Scientist: The target is an outer membrane lipoprotein-sorting protein from an Acidobacteriota bacterium: MCFQSKLQIAALCGALLITTACGSLPKKDENTPSSSSSTSTADAPILAASADPRADVVKAMKASLDAKSFRKRMTTTNSSGSNINSTIEFVAPNRAHITQDMNLSSGSIVKKEMIITDKDSYVKNGDASWQKSPMDLGDLLAQFRDPKIIDSLTEKAEVKYLGADTLDGVPMLVYQYTIKDLLGKGNNMVTKAWIGTTDSLPHQTESETDMDMGTGKIIHSKSTVIYYDYNADIKIEPPTL

The starting minibinder, our first template, is: MTREEKKNFLAVVYFVMGPDFIGGDEAVDVLADSFKKYGVIPPDPDESAEAERDRVRRELMEYLTGQ

Predicted starting complex, target first:
Amino acid sequence: MCFQSKLQIAALCGALLITTACGSLPKKDENTPSSSSSTSTADAPILAASADPRADVVKAMKASLDAKSFRKRMTTTNSSGSNINSTIEFVAPNRAHITQDMNLSSGSIVKKEMIITDKDSYVKNGDASWQKSPMDLGDLLAQFRDPKIIDSLTEKAEVKYLGADTLDGVPMLVYQYTIKDLLGKGNNMVTKAWIGTTDSLPHQTESETDMDMGTGKIIHSKSTVIYYDYNADIKIEPPTL
Amino acid sequence: MTREEKKNFLAVVYFVMGPDFIGGDEAVDVLADSFKKYGVIPPDPDESAEAERDRVRRELMEYLTGQ
Repeated sequence: MCFQSKLQIAALCGALLITTACGSLPKKDENTPSSSSSTSTADAPILAASADPRADVVKAMKASLDAKSFRKRMTTTNSSGSNINSTIEFVAPNRAHITQDMNLSSGSIVKKEMIITDKDSYVKNGDASWQKSPMDLGDLLAQFRDPKIIDSLTEKAEVKYLGADTLDGVPMLVYQYTIKDLLGKGNNMVTKAWIGTTDSLPHQTESETDMDMGTGKIIHSKSTVIYYDYNADIKIEPPTL
Repeated sequence: MTREEKKNFLAVVYFVMGPDFIGGDEAVDVLADSFKKYGVIPPDPDESAEAERDRVRRELMEYLTGQ
């Protein structure tokens, strides 16, 4: 039975705000074959931007579907005055440990923690005890590993290559993609994505989205996602009840 | 589905797809099937696929605003 890969790359759908990172290096021609790095992991590809930015983004998104595991941190703010800060540990195809702090515009903080295993899913709301979820949340995680989802997303997007950059000294290629009219005419999602040149994987996205909530009121959302610890040995265990 | 169960479901969707997870139509169609399975939205046989996607996307956006 094959796993259908889901949107670890969905986070590439989101984020644009820009930070033009300080520390841009002069572009170098990085097309030198990696024959000098002849061990298996030392043979990691050196990604160079192609004439087809859409294909570059698709390739990176699909490469992340092969990751055994990763961690990510997510921050979303919006014009209603609330924000969400979350962390995720993921082990393919269907295990996750999720924490979330939602800061409401009232000043209240709502905390949630979730553990999803291949057998069961558990939720802890604030200081309450862990409870078993009746929903198959692991199946949901697995469904989003289908590469067709990536094809569908990128088909709607206008994609540009923005140039080279670095994140913490690691060389990146930066892309922007735009999905127009996502929720209502004139309401766009614009995403900036940092793709690692040595691993061909997404490392960061920044998105900005306008959405018509069905009344003509527009909510503006800004998001940052940071991916790290690709293929680390992550253990996700059921909680102690 | 209780209101709290709906929030738990949407939290996972947000984490899987990312903060702007209302991306391409295939992803939203997978969500729509799950939403109907768990009672997040009712099925509507007279609704176009595009209108159904809009309902799903609004559910996700309401979650992001803390509703």

All structures and binding changes here come from computed predictions, not measurements.

Binder Y14 touches target M74 and hydrogen-bonds to T76, while binder F15 sits among target M74, S86, I88, I98 and Q100. Is binding predicted to be better with Y14F and F15Y?

Colleague: No, about the same, so the template stays. F14 loses the T76 bond and Y15 gains one to Q100, perhaps an even trade.

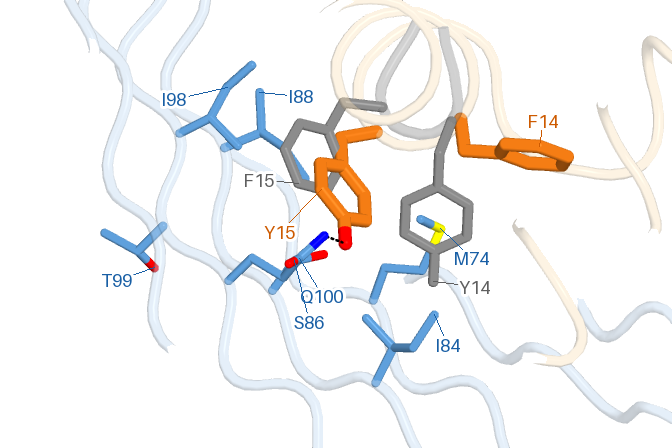
Y14F and F15Y near target M74, I98 and Q100, with old side chains gray, new ones orange and target residues blue. The close-ups each come from a single predicted structure, whose polar contacts are dashed; the discussion ignores those that don't recur across predictions.

Scientist: Binder M61 lies against target M211, M213 and I219. Does M61F tend to improve or spoil predicted binding?

Colleague: It seems to do neither. The ring trades I219 for target L183, apparently one hydrophobic contact for another.

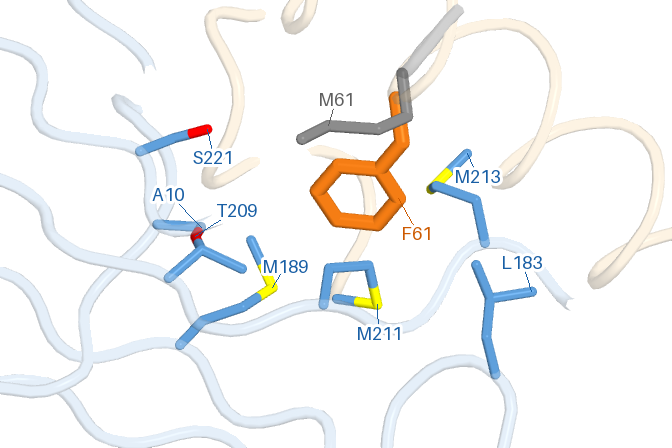
M61F near target L183, M211 and M213.

Scientist: Binder K37 only grazes target D139. What happens with K37I?

Colleague: Predicted binding deteriorates sharply, and the complex can't be modelled reliably. Losing a charge near D139 may matter, but so faint a contact hardly explains it.

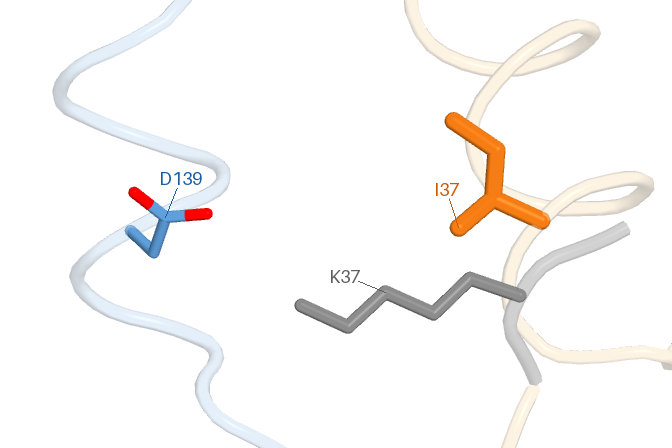
K37I, overlaid on the template's pose, near target D139.

Scientist: Binder Y38 touches target M135 and hydrogen-bonds to the D136 backbone. Should Y38Q, together with Y14F again, go into affinity maturation?

Colleague: No; the pair is predicted to undermine binding. Q38 keeps M135, but the bonds to D136 and T76 both go. Y14F was tolerated alongside F15Y, which casts suspicion on Y38Q without proving it.

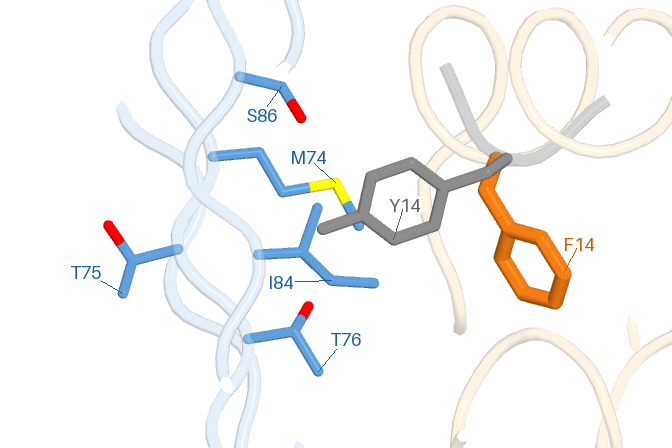
Y14F near target M74 and T76.

Scientist: Back to binder F15, whose ring rests on the target's strands. Rate F15N: helps, hurts or neutral?

Colleague: It helps in the prediction and becomes the template. N15 keeps the backbone bond to target K72 and hydrogen-bonds to S86 and Q100. This partly polar spot may suit something smaller than a ring.

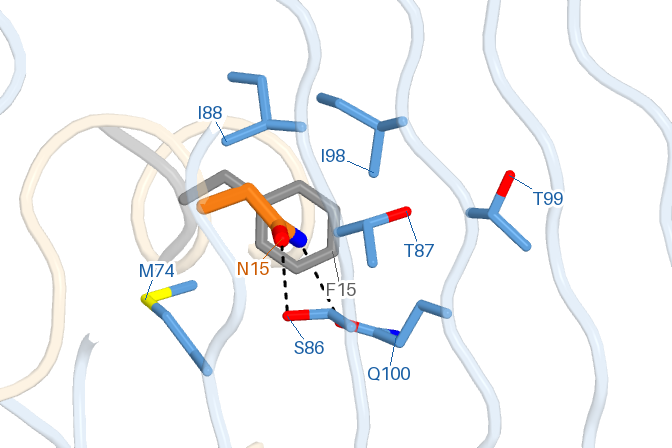
F15N near target S86, I98 and Q100.

Scientist: Binder F9 touches target M135 and L140; binder D20 hydrogen-bonds to target Y177 and T191. Is modelled binding better with F9L and D20E?

Colleague: Yes, and both are carried forward. L9 keeps only M135. E20 bonds to Y177 through its backbone and reaches target Y227, while binder F21 settles against target I149, I150 and L153. The longer acid may seat this loop better, though neither substitution is tested alone.

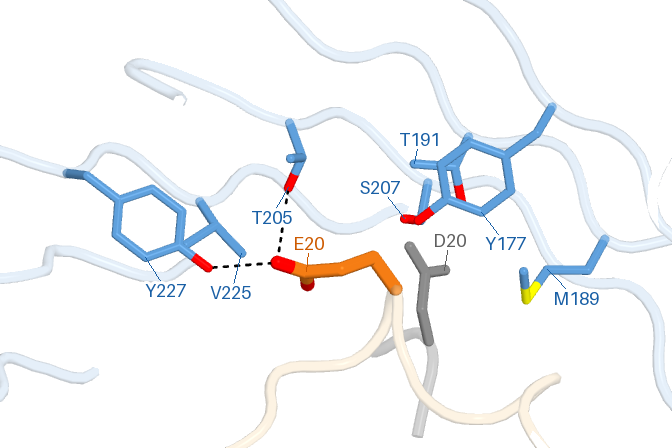
D20E near target Y177, T205 and Y227.

Scientist: Binder G23 skims target I179, L182 and M189, and binder Y63 hydrogen-bonds to target Q100 and touches M102. Do G23R and Y63A improve or spoil things?

Colleague: They spoil predicted binding badly. R23 presses into those hydrophobic residues, A63 loses Q100, and binder E20 loses its bonds to Y177 and Y227. Crowding the loop with a charge, removing the tyrosine, or both could be responsible.

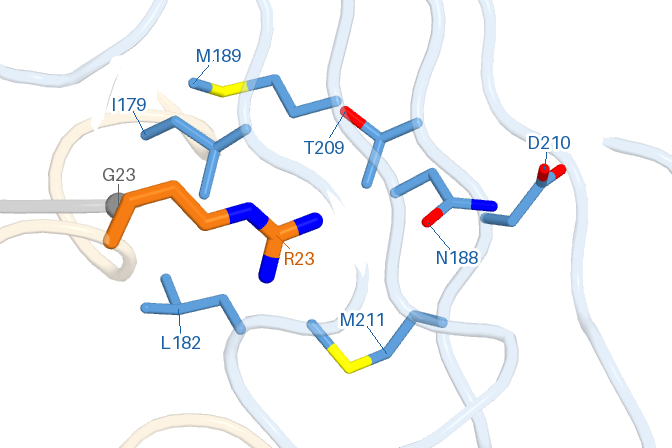
G23R near target I179, L182 and M189.

Scientist: Binder L64 makes a backbone bond to target N78, and binder Y38 still holds target M135 and D136. What happens with Y38K and L64M?

Colleague: Predicted binding stays level. Both keep those contacts, and K38 adds a salt bridge to target D139. Unlike glutamine, lysine preserves the D136 bond, which may be why it is tolerated.

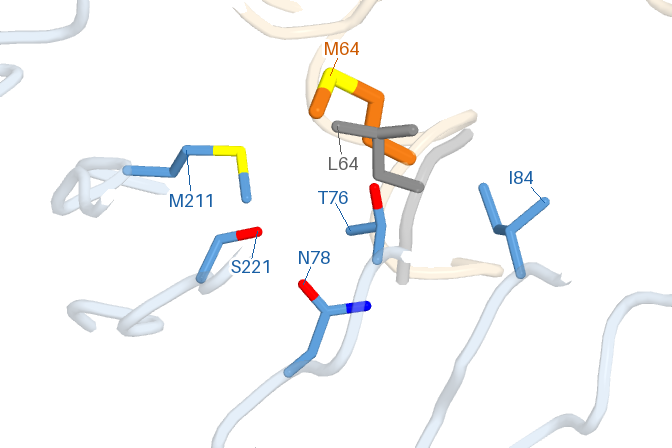
L64M near target N78 and M211.

Scientist: Binder N15 bonds to target S86 and Q100, and binder M61 touches target M211 and M213. Should N15S with M61F go forward?

Colleague: Optional; modelled binding seems unaffected, so we leave them out. S15 keeps the S86 bond but loses Q100, and F61 again finds hydrophobic partners in target L182, L183 and M211.

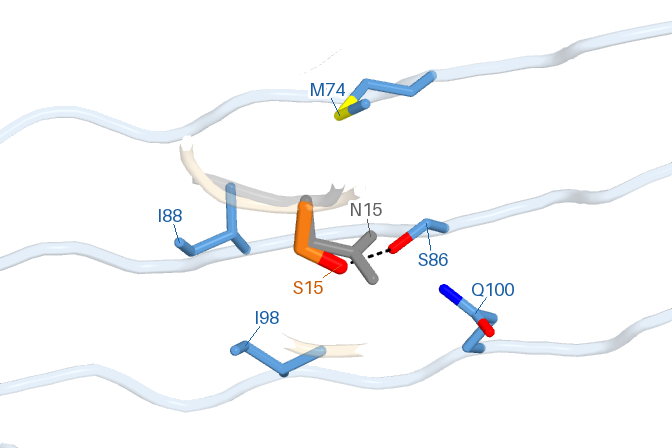
N15S near target S86 and Q100.

Scientist: Now rate N15G with L64M, at the binder positions bonded to target S86, Q100 and N78.

Colleague: Neutral, by prediction. G15 and M64 keep just their backbone bonds to target K72 and N78. Since glycine suffices, F15N probably gained more from shedding the ring than from new hydrogen bonds.

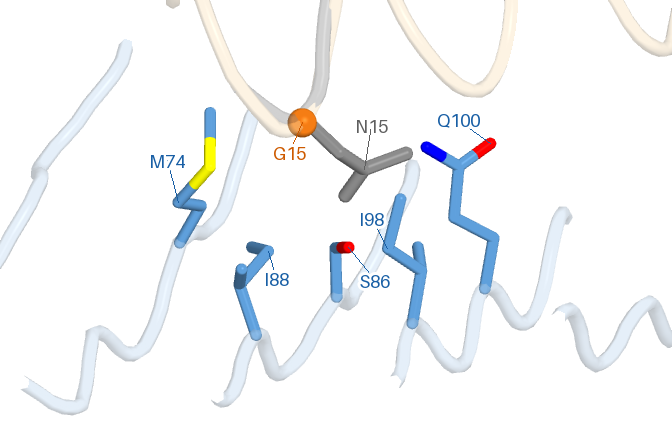
N15G near target S86, I98 and Q100.

Scientist: Binder Y14 touches target M74 and I84 and bonds to T76. Is predicted binding better with Y14N?

Colleague: No, about the same. N14 merely brushes target M74 and Q100, suggesting the tyrosine contributes little in this pose.

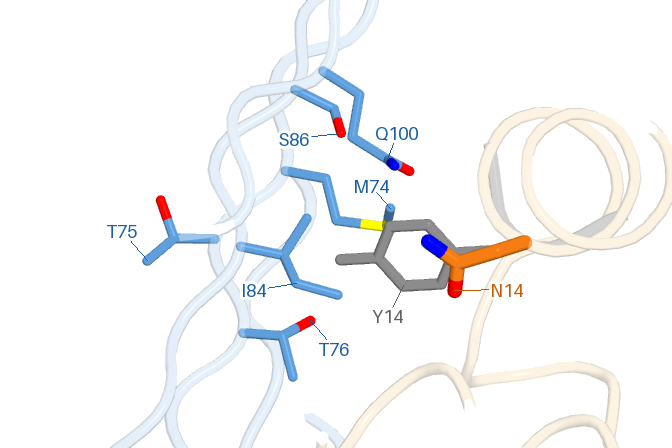
Y14N near target M74, T76 and Q100.

Scientist: Binder R58 hydrogen-bonds to the backbone of target D212. Does R58K improve or spoil modelled binding?

Colleague: Seemingly neither. K58 loses the bond and only skims target L183 and M213, so that bond looks dispensable.

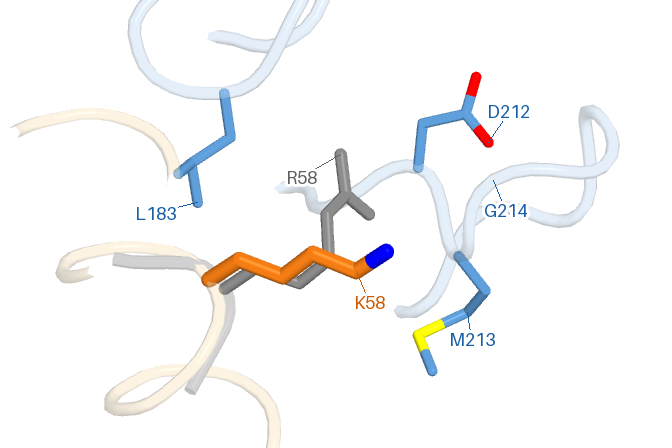
R58K near target L183, D212 and M213.

Scientist: Binder F21 rests on target I149, I150 and L153, and binder M61 on target M211 and M213. What happens with F21Y and M61R?

Colleague: Predicted binding improves, making this the template. Y21 contacts target L65, F144, I149 and I150 and hydrogen-bonds to the F144 backbone. R61 keeps both methionines and bonds to the target's D212 and M213 backbone. Each adds polar anchoring to hydrophobic packing, a plausible benefit, but credit can't be divided. The pose also shifts, and binder E4 and N8 release target K112.

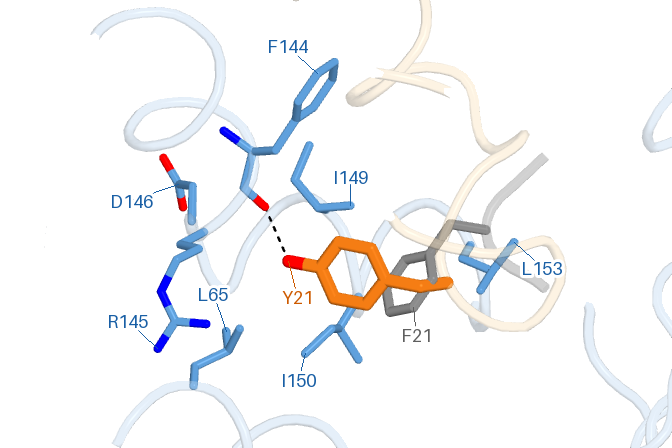
F21Y near target L65, F144, I149 and I150.

Scientist: Binder Y14 and M17 now both touch target F144, and M17 makes a backbone bond to target K72. Should Y14Q and M17F go into maturation?

Colleague: No; they are expected to undermine binding. Q14 leaves F144, while F17 reaches target L65, L141, F144 and R145 but loses the K72 bond. The pose shifts, perhaps because the new ring displaces the first helix.

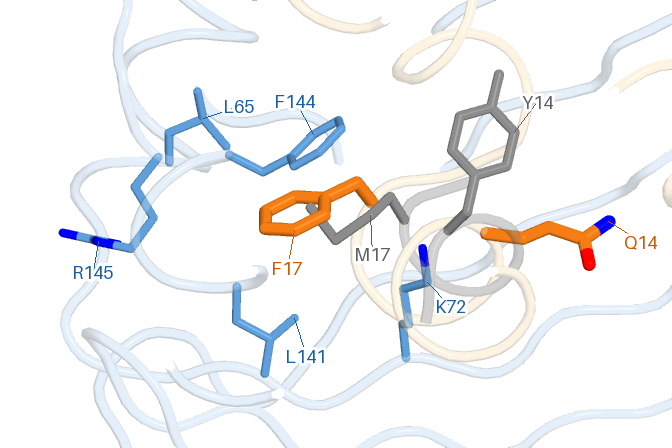
Y14Q and M17F near target K72, L141 and F144.

Scientist: Binder V16 touches target I98, with a backbone bond to K72, and binder V30 touches target Q143 and F144. Rate V16M with V30I.

Colleague: It hurts predicted binding. M16 adds target S86 and I88, and I30 adds I149, but binder E20 loses its salt bridge to K72 and Y21 its F144 bond. The extra bulk may unseat the loop.

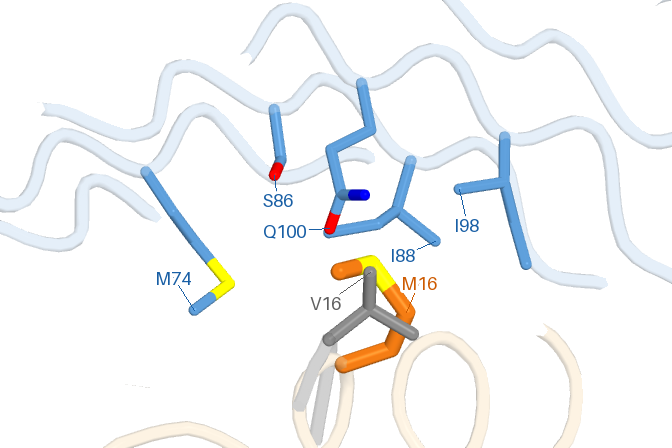
V16M near target S86, I88 and I98.

Scientist: Binder T65 makes backbone bonds to target N78 and S82 and touches M211 and I219; binder M17 contacts target K72 and F144. Is modelled binding better with M17L and T65A?

Colleague: No, worse. L17 keeps its contacts, but A65 exchanges all of threonine's for target M213, and the salt bridge from binder E20 goes. A loosened third helix is one possibility, though either substitution could contribute.

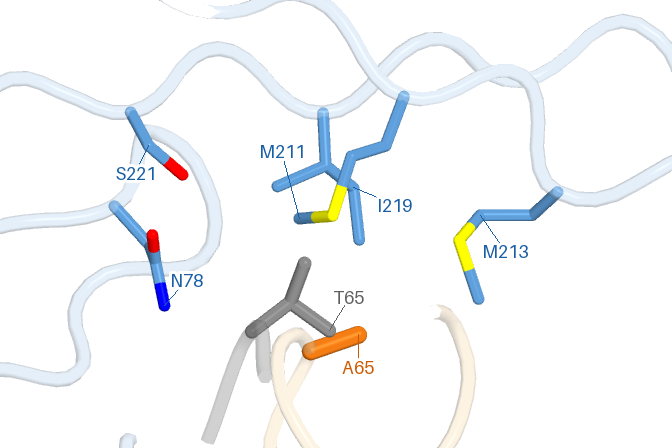
T65A near target N78, M211, M213 and I219.

Scientist: Binder R61 bonds to the backbone of target D212 and M213, and binder L64 touches target M211. Do R61K and L64R improve or spoil binding?

Colleague: They tend to spoil it in the prediction. K61 loses the M213 bond, although R64 gains bonds to target N78 and S221. The pose shifts, and the first helix loses contacts with target P134 and M135, which may outweigh those gains.

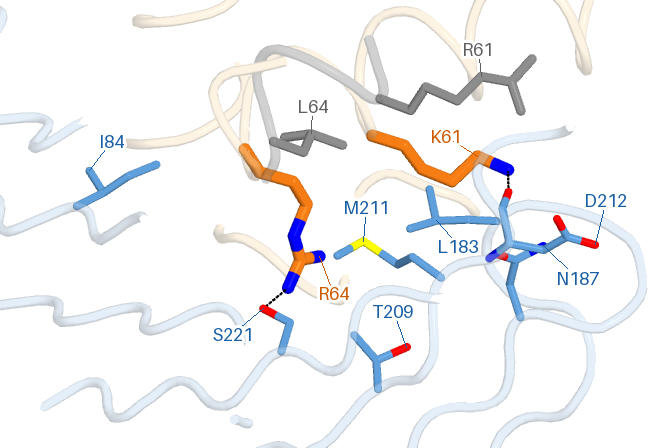
R61K and L64R near target M211, D212 and S221.

Scientist: Binder G18, in the loop, lightly touches target K72 and M74. What happens with G18N?

Colleague: Predicted binding deteriorates. N18 bonds to target K72 and Y227 and touches V225, yet the pose shifts and those same first-helix contacts go. The turn may need glycine's small size or flexibility.

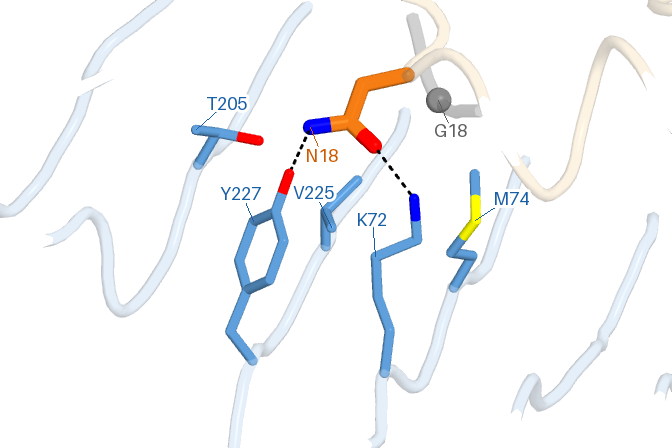
G18N near target K72, V225 and Y227.

Scientist: Which design comes out best, and what does this target want?

Colleague: The one carrying F9L, F15N, D20E, F21Y and M61R, predicted to bind far better than the start, with a confidently modelled interface: MTREEKKNLLAVVYNVMGPEYIGGDEAVDVLADSFKKYGVIPPDPDESAEAERDRVRRELREYLTGQ

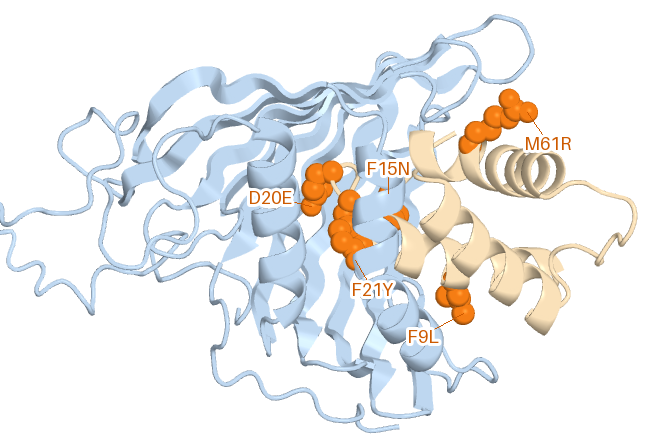
The final complex, with the target pale blue, the binder pale orange and substituted side chains as orange spheres.

The predictions favor hydrophobic binder residues such as L9, L10, V13, M17 and V30 against the target's stretch from M135 to F144, with a small residue at binder position 15. In the binder's loop, they favor G18, E20 reaching target K72 and Y227, and Y21 combining packing with a bond to the F144 backbone. Around target M211 and M213, they favor binder R61, with Y63 and T65 retained nearby. Binder K37 is best kept, along with a residue at 38 that bonds to target D136. Several of these preferences rest on paired substitutions. Avoid added bulk at binder positions 16 to 18 and 23: those variants gained local contacts but lost others and were predicted to bind worse.